Side chains at the interface of a minibinder and a Thermococcus phosphoesterase

A glutamate, flanked in sequence by two more, begins an exposed strand on our target, a phosphoesterase from Thermococcus. It offers a partner both a negative charge and backbone groups free to form hydrogen bonds. We compare variants of a 63-residue minibinder that covers this site. All structures and changes in binding described here come from computation, not experiment.

Target sequence: MKVAVVSDTHYGDKTRNLPTLLFEHLMKIQPELILHAGDITSPELLEKLEEIAPTLAVRGNVDRLNLPEEEVVEAEDVKIGMIHGHQLLSLNAHFLTLKALEMDVDVLVFGHTHRYYYDIHSLYGKKVILLNPGSPVFPRMDSPGFAVLKFSGENVGVERITFW

Starting binder sequence: RPFIPGRSRVTIERFREDGEPKWRVIVEDERVVVEVVVGGTFADFKAGLMEAIRAYRRERAAQ

Co-folded model of the target and the binder:
């Protein structure tokens, strides 16, 4: 199963230009699901993403859409949690890992920083993947892009997609 | 499993009904539950997931 993971597109609040490079890569990848970790911010972007694949989104700090604050996706043997991250006191690995354990997930997707982050943490004998896809349009001291989760059974792989 | 306000859950399951492979998709939160059952192909899965998400959003907006 391929899941595209996107965040912090800011279409509407920071730009009126559609993120054409993002759409081009998504159309080539043909994911089964798109996850958007928030700061979207226009419903038009969500509609465009849904033309490519089923899309789930959480509310970021500048979103005004009626979206859930948190999402849990249970797909076969994998549990994926998604938050934007503005709700946490700090976006450090310890707080993110505690959040992933509280959500009972194998992967915690977050956004907010506009910076790619990938790591594996262990706490109380459980391993958790922490993933921030960065921003495809407004990276902060980083490359623009997104991520792809690939899993079969219990095995989870992460691929970073950068535009340059 | 207790519901957390502001948290939704999507459950995607494969199962068999009368020997036929099928997908079940459940999208739910504290107020709304949508369940869609579709055939066992990947095309059926993607269509069912899309339908469930859109139905959930419609029901949530009507609340």

The binder's first strand pairs with the target strand running from E70 to A75, while its helix lies across target residues including M1, E32, E50, P54 and L56. Each step alters the current lead, meaning the best design so far, which is initially the starting binder.

Step 1 makes R7->K in the binder's first strand. The arginine rests against target E70 and V72 and forms salt bridges with E70 and E102, close to the target's positively charged K99. The modelled interaction gets weaker, and the substitution is dropped. Lysine still touches E70 but loses the salt bridges and V72, although binder R9 gains a bridge to target E74. Positive charge alone seems insufficient, perhaps because lysine lacks arginine's reach and broad guanidinium group.

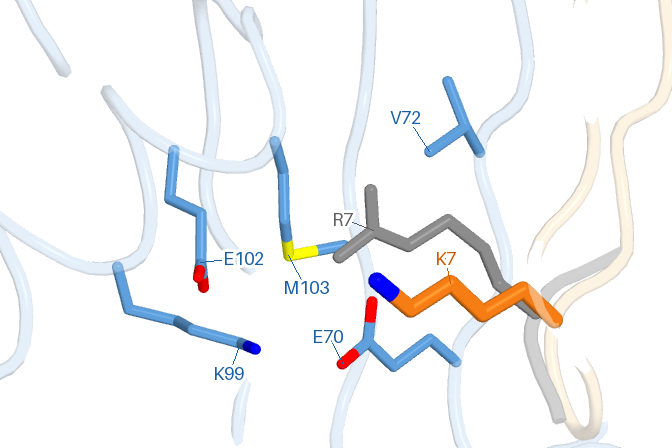
R7->K, with the old side chain in gray, the new one in orange, and target residues including E70, V72 and E102 in blue. Only one of the repeated predictions is pictured each time, with dashes for its possible hydrogen bonds; the description keeps to bonds found in a majority of the models.

Step 2 tries R7->D, putting an acid in place of the arginine that links target E70 and E102. This is predicted to be severely damaging, so R7 stays. The variant cannot be placed reliably on the target, but repulsion between aspartate and those glutamates is a reasonable inference.

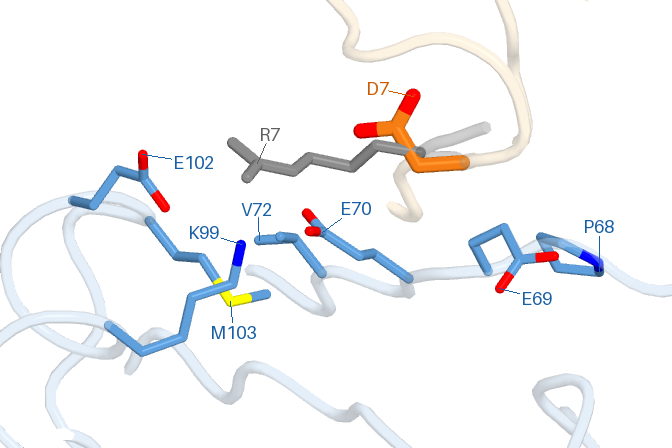
R7->D among target residues including E70, V72, K99 and E102.

Step 3 combines R7->I, at that same position, with R57->Q in the helix, where the arginine pairs with target E50 and hydrogen-bonds to the backbone of target T55. The modelled interaction gets much weaker, and neither substitution is kept. No trustworthy binding arrangement emerges. Both replacements remove a charge facing glutamate, which may explain the loss, but their shares cannot be separated.

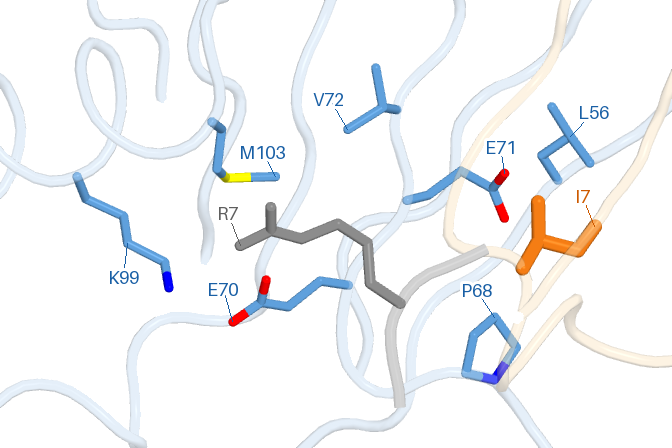
R7->I, with the variant superimposed on the earlier design's pose, near target E70, V72, K99 and M103.

Step 4 pairs G6->P with R14->N. Binder G6, in the loop before the first strand, makes backbone hydrogen bonds to target E69 and E70, and binder R14 forms a salt bridge with target E76. The pair is predicted to be tolerated, with no gain, so the current lead stands. Proline keeps only the E70 bond, and asparagine has no lasting contact. New contacts may compensate: binder P5 meets target P68 and E69, and binder R60 reaches the backbone of target N66.

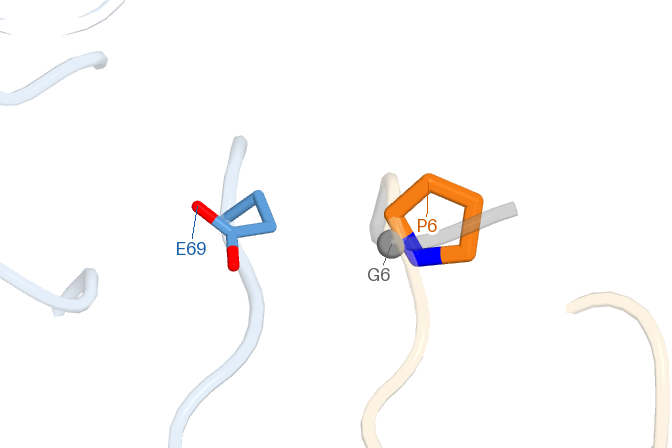
G6->P beside target E69.

In step 5, G6->H adds a side chain to the glycine bonded to target E69 and E70. Predicted binding is essentially unchanged, and glycine remains. Histidine preserves those backbone bonds and leans on target P68, while binder R9 bridges to target E74 and binder K46 touches target A53. Extra contacts evidently need not improve a design.

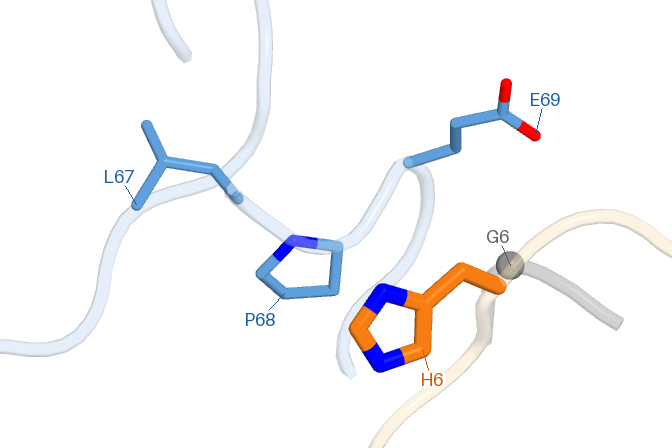
G6->H next to target L67, P68 and E69.

Step 6 makes S8->R in the first strand. The serine touches target P68, hydrogen-bonds to E71, and pairs through its backbone with E70 and V72. The modelled interaction gets stronger, and this variant becomes the current lead. Arginine retains the backbone pairing and the P68 contact, and now lies along E71 and forms a salt bridge with it. That charge pairing probably outweighs the contacts lost between binder V10 and target V73 and between binder R57 and target T55.

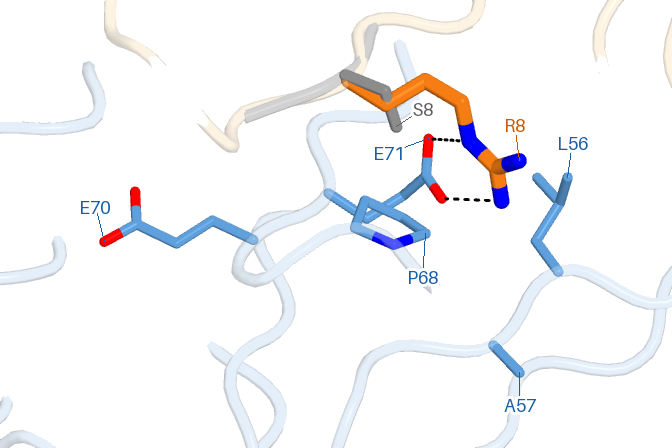
S8->R with target residues including P68, E70 and E71.

Step 7 turns to the helix with F42->L, where the phenylalanine lies against target E32. The substitution is predicted to be advantageous and joins R8 in the current lead. Leucine also touches E32, and binder K46 now settles against that glutamate too. A smaller side chain may let the helix sit more comfortably, though the contacts explain little.

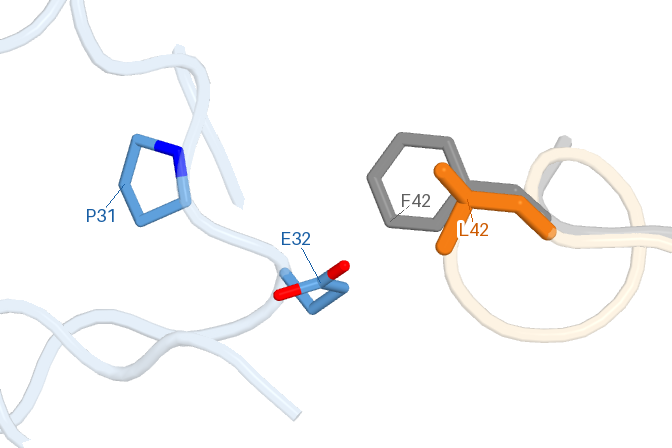
F42->L beside target P31 and E32.

Step 8 combines R7->K with R9->L. In the current lead, binder R7 bridges target E70 and E102, and binder R9 bridges target E74. The result is a weaker modelled interaction, and both arginines stay. Lysine again merely touches E70, while leucine trades the E74 bridge for contact with target V72. Step 1 suggests that the lysine could be enough to account for the decline.

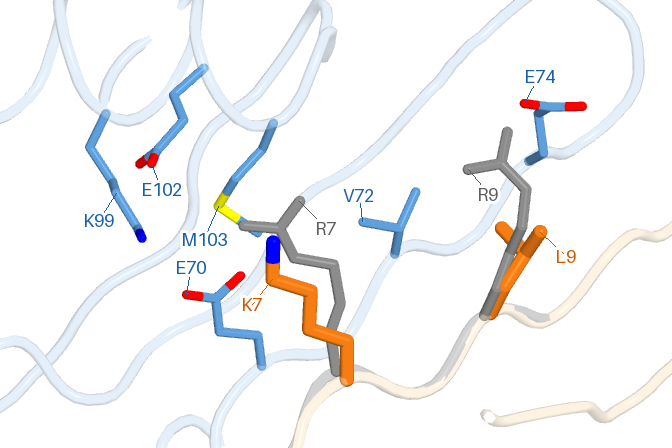
R7->K and R9->L near target E70, V72, E74 and E102.

Step 9 makes P2->N at a binder loop position with no persistent target contact. The modelled interaction holds level, and the current lead is retained. Asparagine does not engage the target either, which probably explains the indifference.

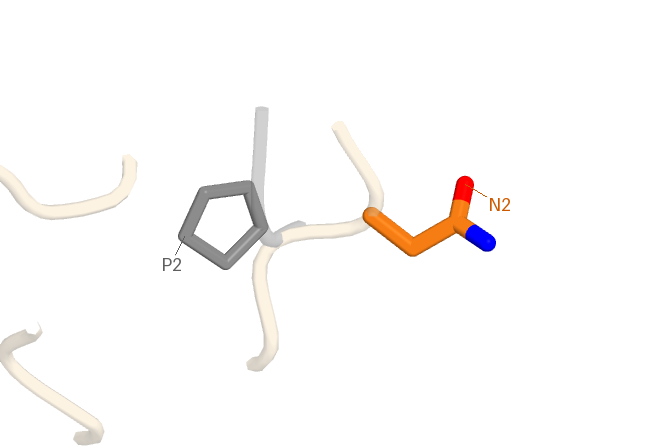
P2->N, with no target residue near enough to be shown.

Step 10 tests R9->Y, replacing the binder's partner for target E74. This is predicted to be tolerated, without an advantage that would carry it forward. Tyrosine rests on target V72, and binder R7 gains contact with target M103. The E74 salt bridge appears dispensable, or at least replaceable by this packing.

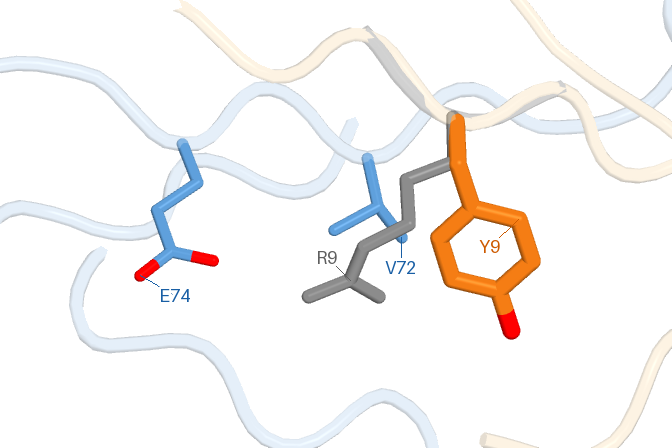
R9->Y beside target V72 and E74.

In step 11, R7->N puts a short, neutral amide where arginine touches target V72 and bridges E70 and E102. The modelled interaction becomes far weaker, and the variant is set aside. Asparagine touches and hydrogen-bonds to E70 but reaches neither V72 nor E102. Together, the replacements at this position suggest that length, shape and charge all matter.

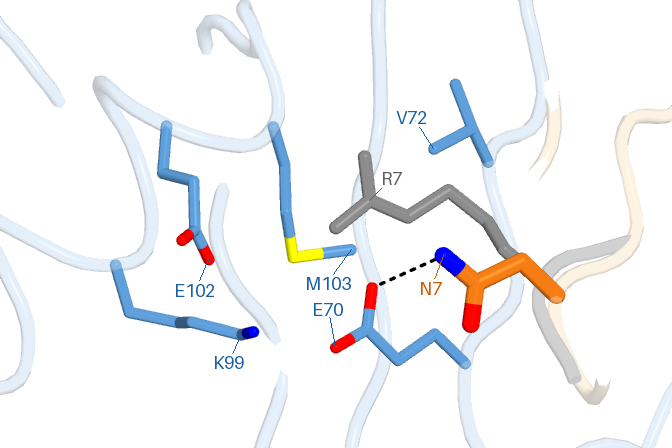
R7->N facing target E70, V72, K99, E102 and M103.

Step 12 makes I53->Y in the helix, where isoleucine sits against target L56. The substitution is predicted to be damaging, so isoleucine stays. Tyrosine still meets L56, and binder R7 adds contact with target M103, so the contacts do not explain the loss. The larger, polar-tipped ring may fit this hydrophobic spot less well.

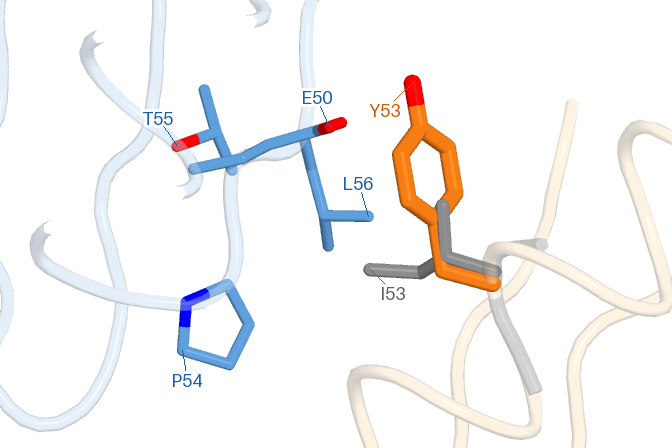
I53->Y near target E50, P54, T55 and L56.

Step 13 joins R9->Y with V10->R. Binder R9 bridges target E74, while binder V10 rests on target L56 and pairs with the backbone of V72 and E74. Here the modelled interaction gets much weaker, and the current lead is unchanged. Tyrosine again touches V72, and the new arginine keeps valine's contacts and adds a salt bridge to target E71. However, binder K46 and M50 lose their contacts with target E32 and E50, respectively. Since R9->Y alone is tolerated, suspicion falls on V10->R, whose long, charged side chain may disturb the seating of the helix.

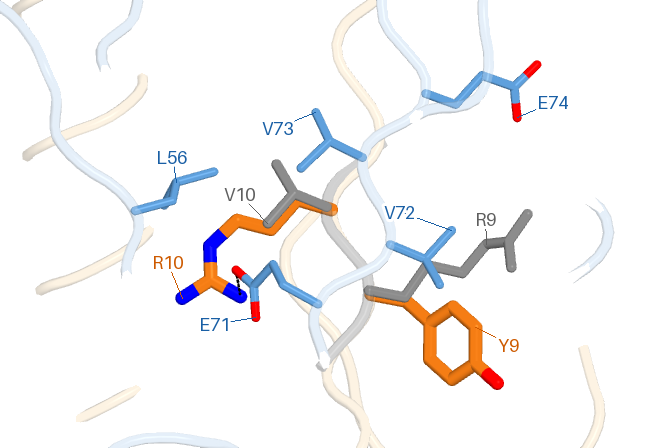
V10->R and R9->Y with target L56, E71, V72, V73 and E74.

Step 14 combines G6->F, at the glycine bonded to target E69 and E70, with L42->R, at the leucine touching target E32. Predicted binding stays about where it was, and neither is adopted. Arginine forms a salt bridge with E32. Phenylalanine covers target N66, L67 and P68, with binder F3 and P5 adding nearby contacts, but its backbone bond to E70 is gone. Binder R7 also loses target V72 and E102, so gains and losses plausibly cancel.

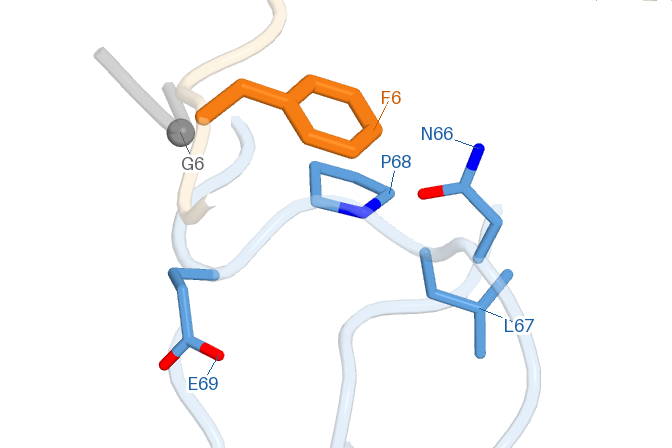
G6->F alongside target N66, L67, P68 and E69.

Step 15 makes T11->H and R57->N. Binder T11 only grazes target E74, whereas binder R57 forms a salt bridge with target E50. The combination is predicted to be damaging and is discarded. Histidine remains just as peripheral, and asparagine makes no stable contact. The missing E50 bridge is the likelier cause, although neither substitution is tested alone.

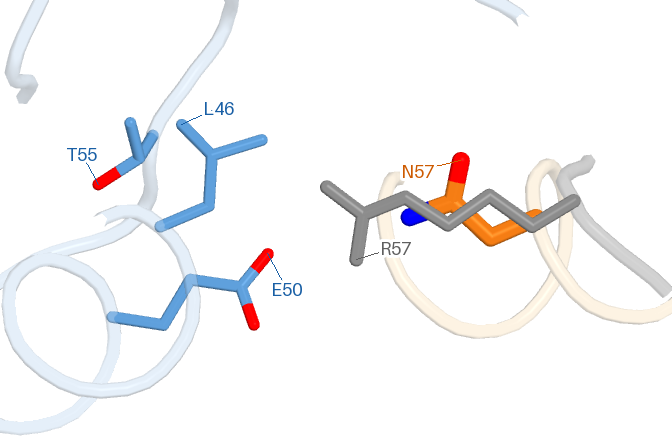
R57->N near target L46, E50 and T55.

Step 16 pairs V33->H, at a third-strand position with no regular target contact, with F45->L, at a helix position touching target M1 and E32. The modelled interaction gets stronger, and both enter the current lead. Histidine stays off the target, and leucine keeps only the M1 contact. Binder L42 now reaches M1 as well, and binder K46 hydrogen-bonds to target Q30 and the backbone of target I52. Removing the ring may let the helix settle closer, but a contribution from V33->H cannot be excluded.

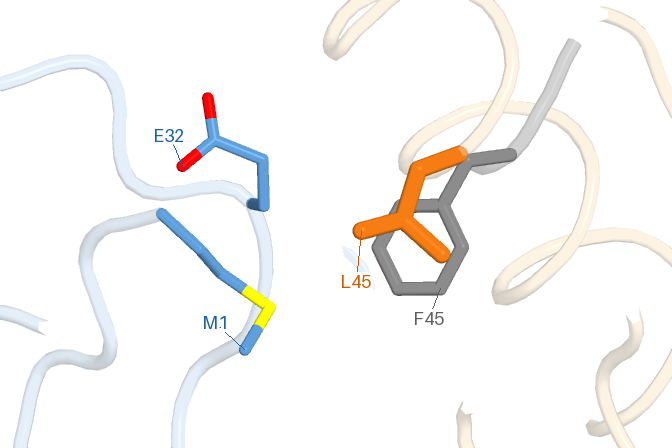
F45->L beside target M1 and E32.

Step 17 combines G6->K with R14->Y, changing the glycine bonded to target E69 and E70 and the arginine paired with target E76. They are predicted to be tolerated but bring no benefit, so the current lead stands. Lysine keeps the backbone bonds and lies against E70, while tyrosine disengages from the target. Added contacts, from binder I4, R8 and R9 to target N66, A57 and V72 respectively, may offset the lost bridge.

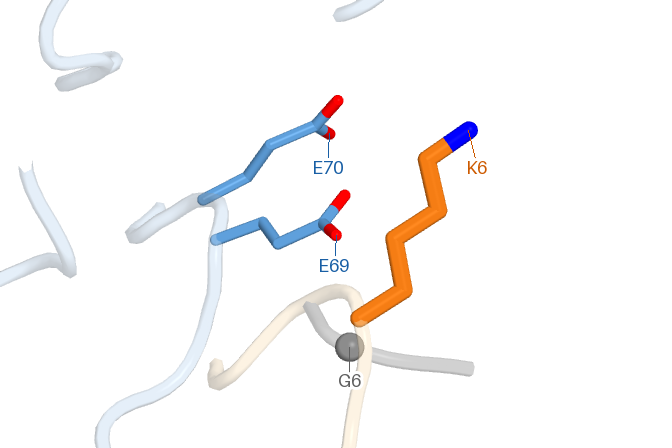
G6->K next to target E69 and E70.

The best design overall is the one from step 16, carrying S8->R, V33->H, F42->L and F45->L. Its modelled interaction is far stronger than that of the starting binder, and its interface is predicted with confidence.

Final binder sequence: RPFIPGRRRVTIERFREDGEPKWRVIVEDERVHVEVVVGGTLADLKAGLMEAIRAYRRERAAQ

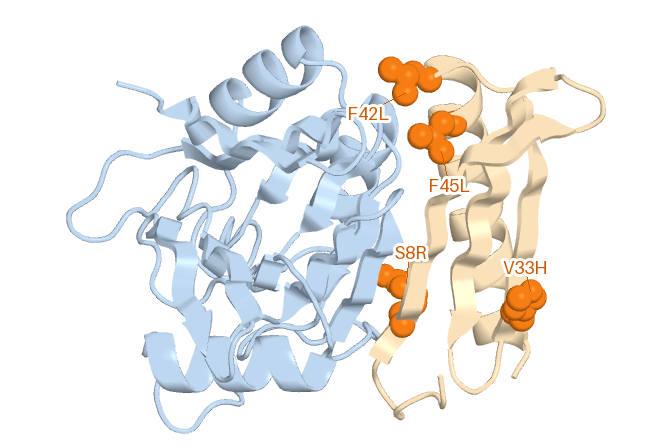
The whole final complex, with the target in pale blue, the binder in pale orange, and side chains that differ from the start as orange spheres.

For this target, the predictions favor a binder strand that pairs with the exposed acidic strand through the backbone of positions 8, 10 and 12. They favor arginine at binder position 7, spanning target E70 and E102, and at position 8, facing target E71. Against target L56 they prefer compact hydrophobic residues, namely binder V10 and I53. Near target M1 and E32, leucine is preferred to phenylalanine at binder position 42 and possibly at 45, and arginine at 57 is probably worth keeping opposite target E50.

Binder positions 2, 6, 9 and 14 appear more permissive. The predictions argue against replacing R7, even with lysine, against tyrosine at 53, and probably against a long, charged side chain at 10, even when it gains a salt bridge. On this acidic surface, they favor positive charge where it reaches a glutamate without disturbing the hydrophobic packing beside it.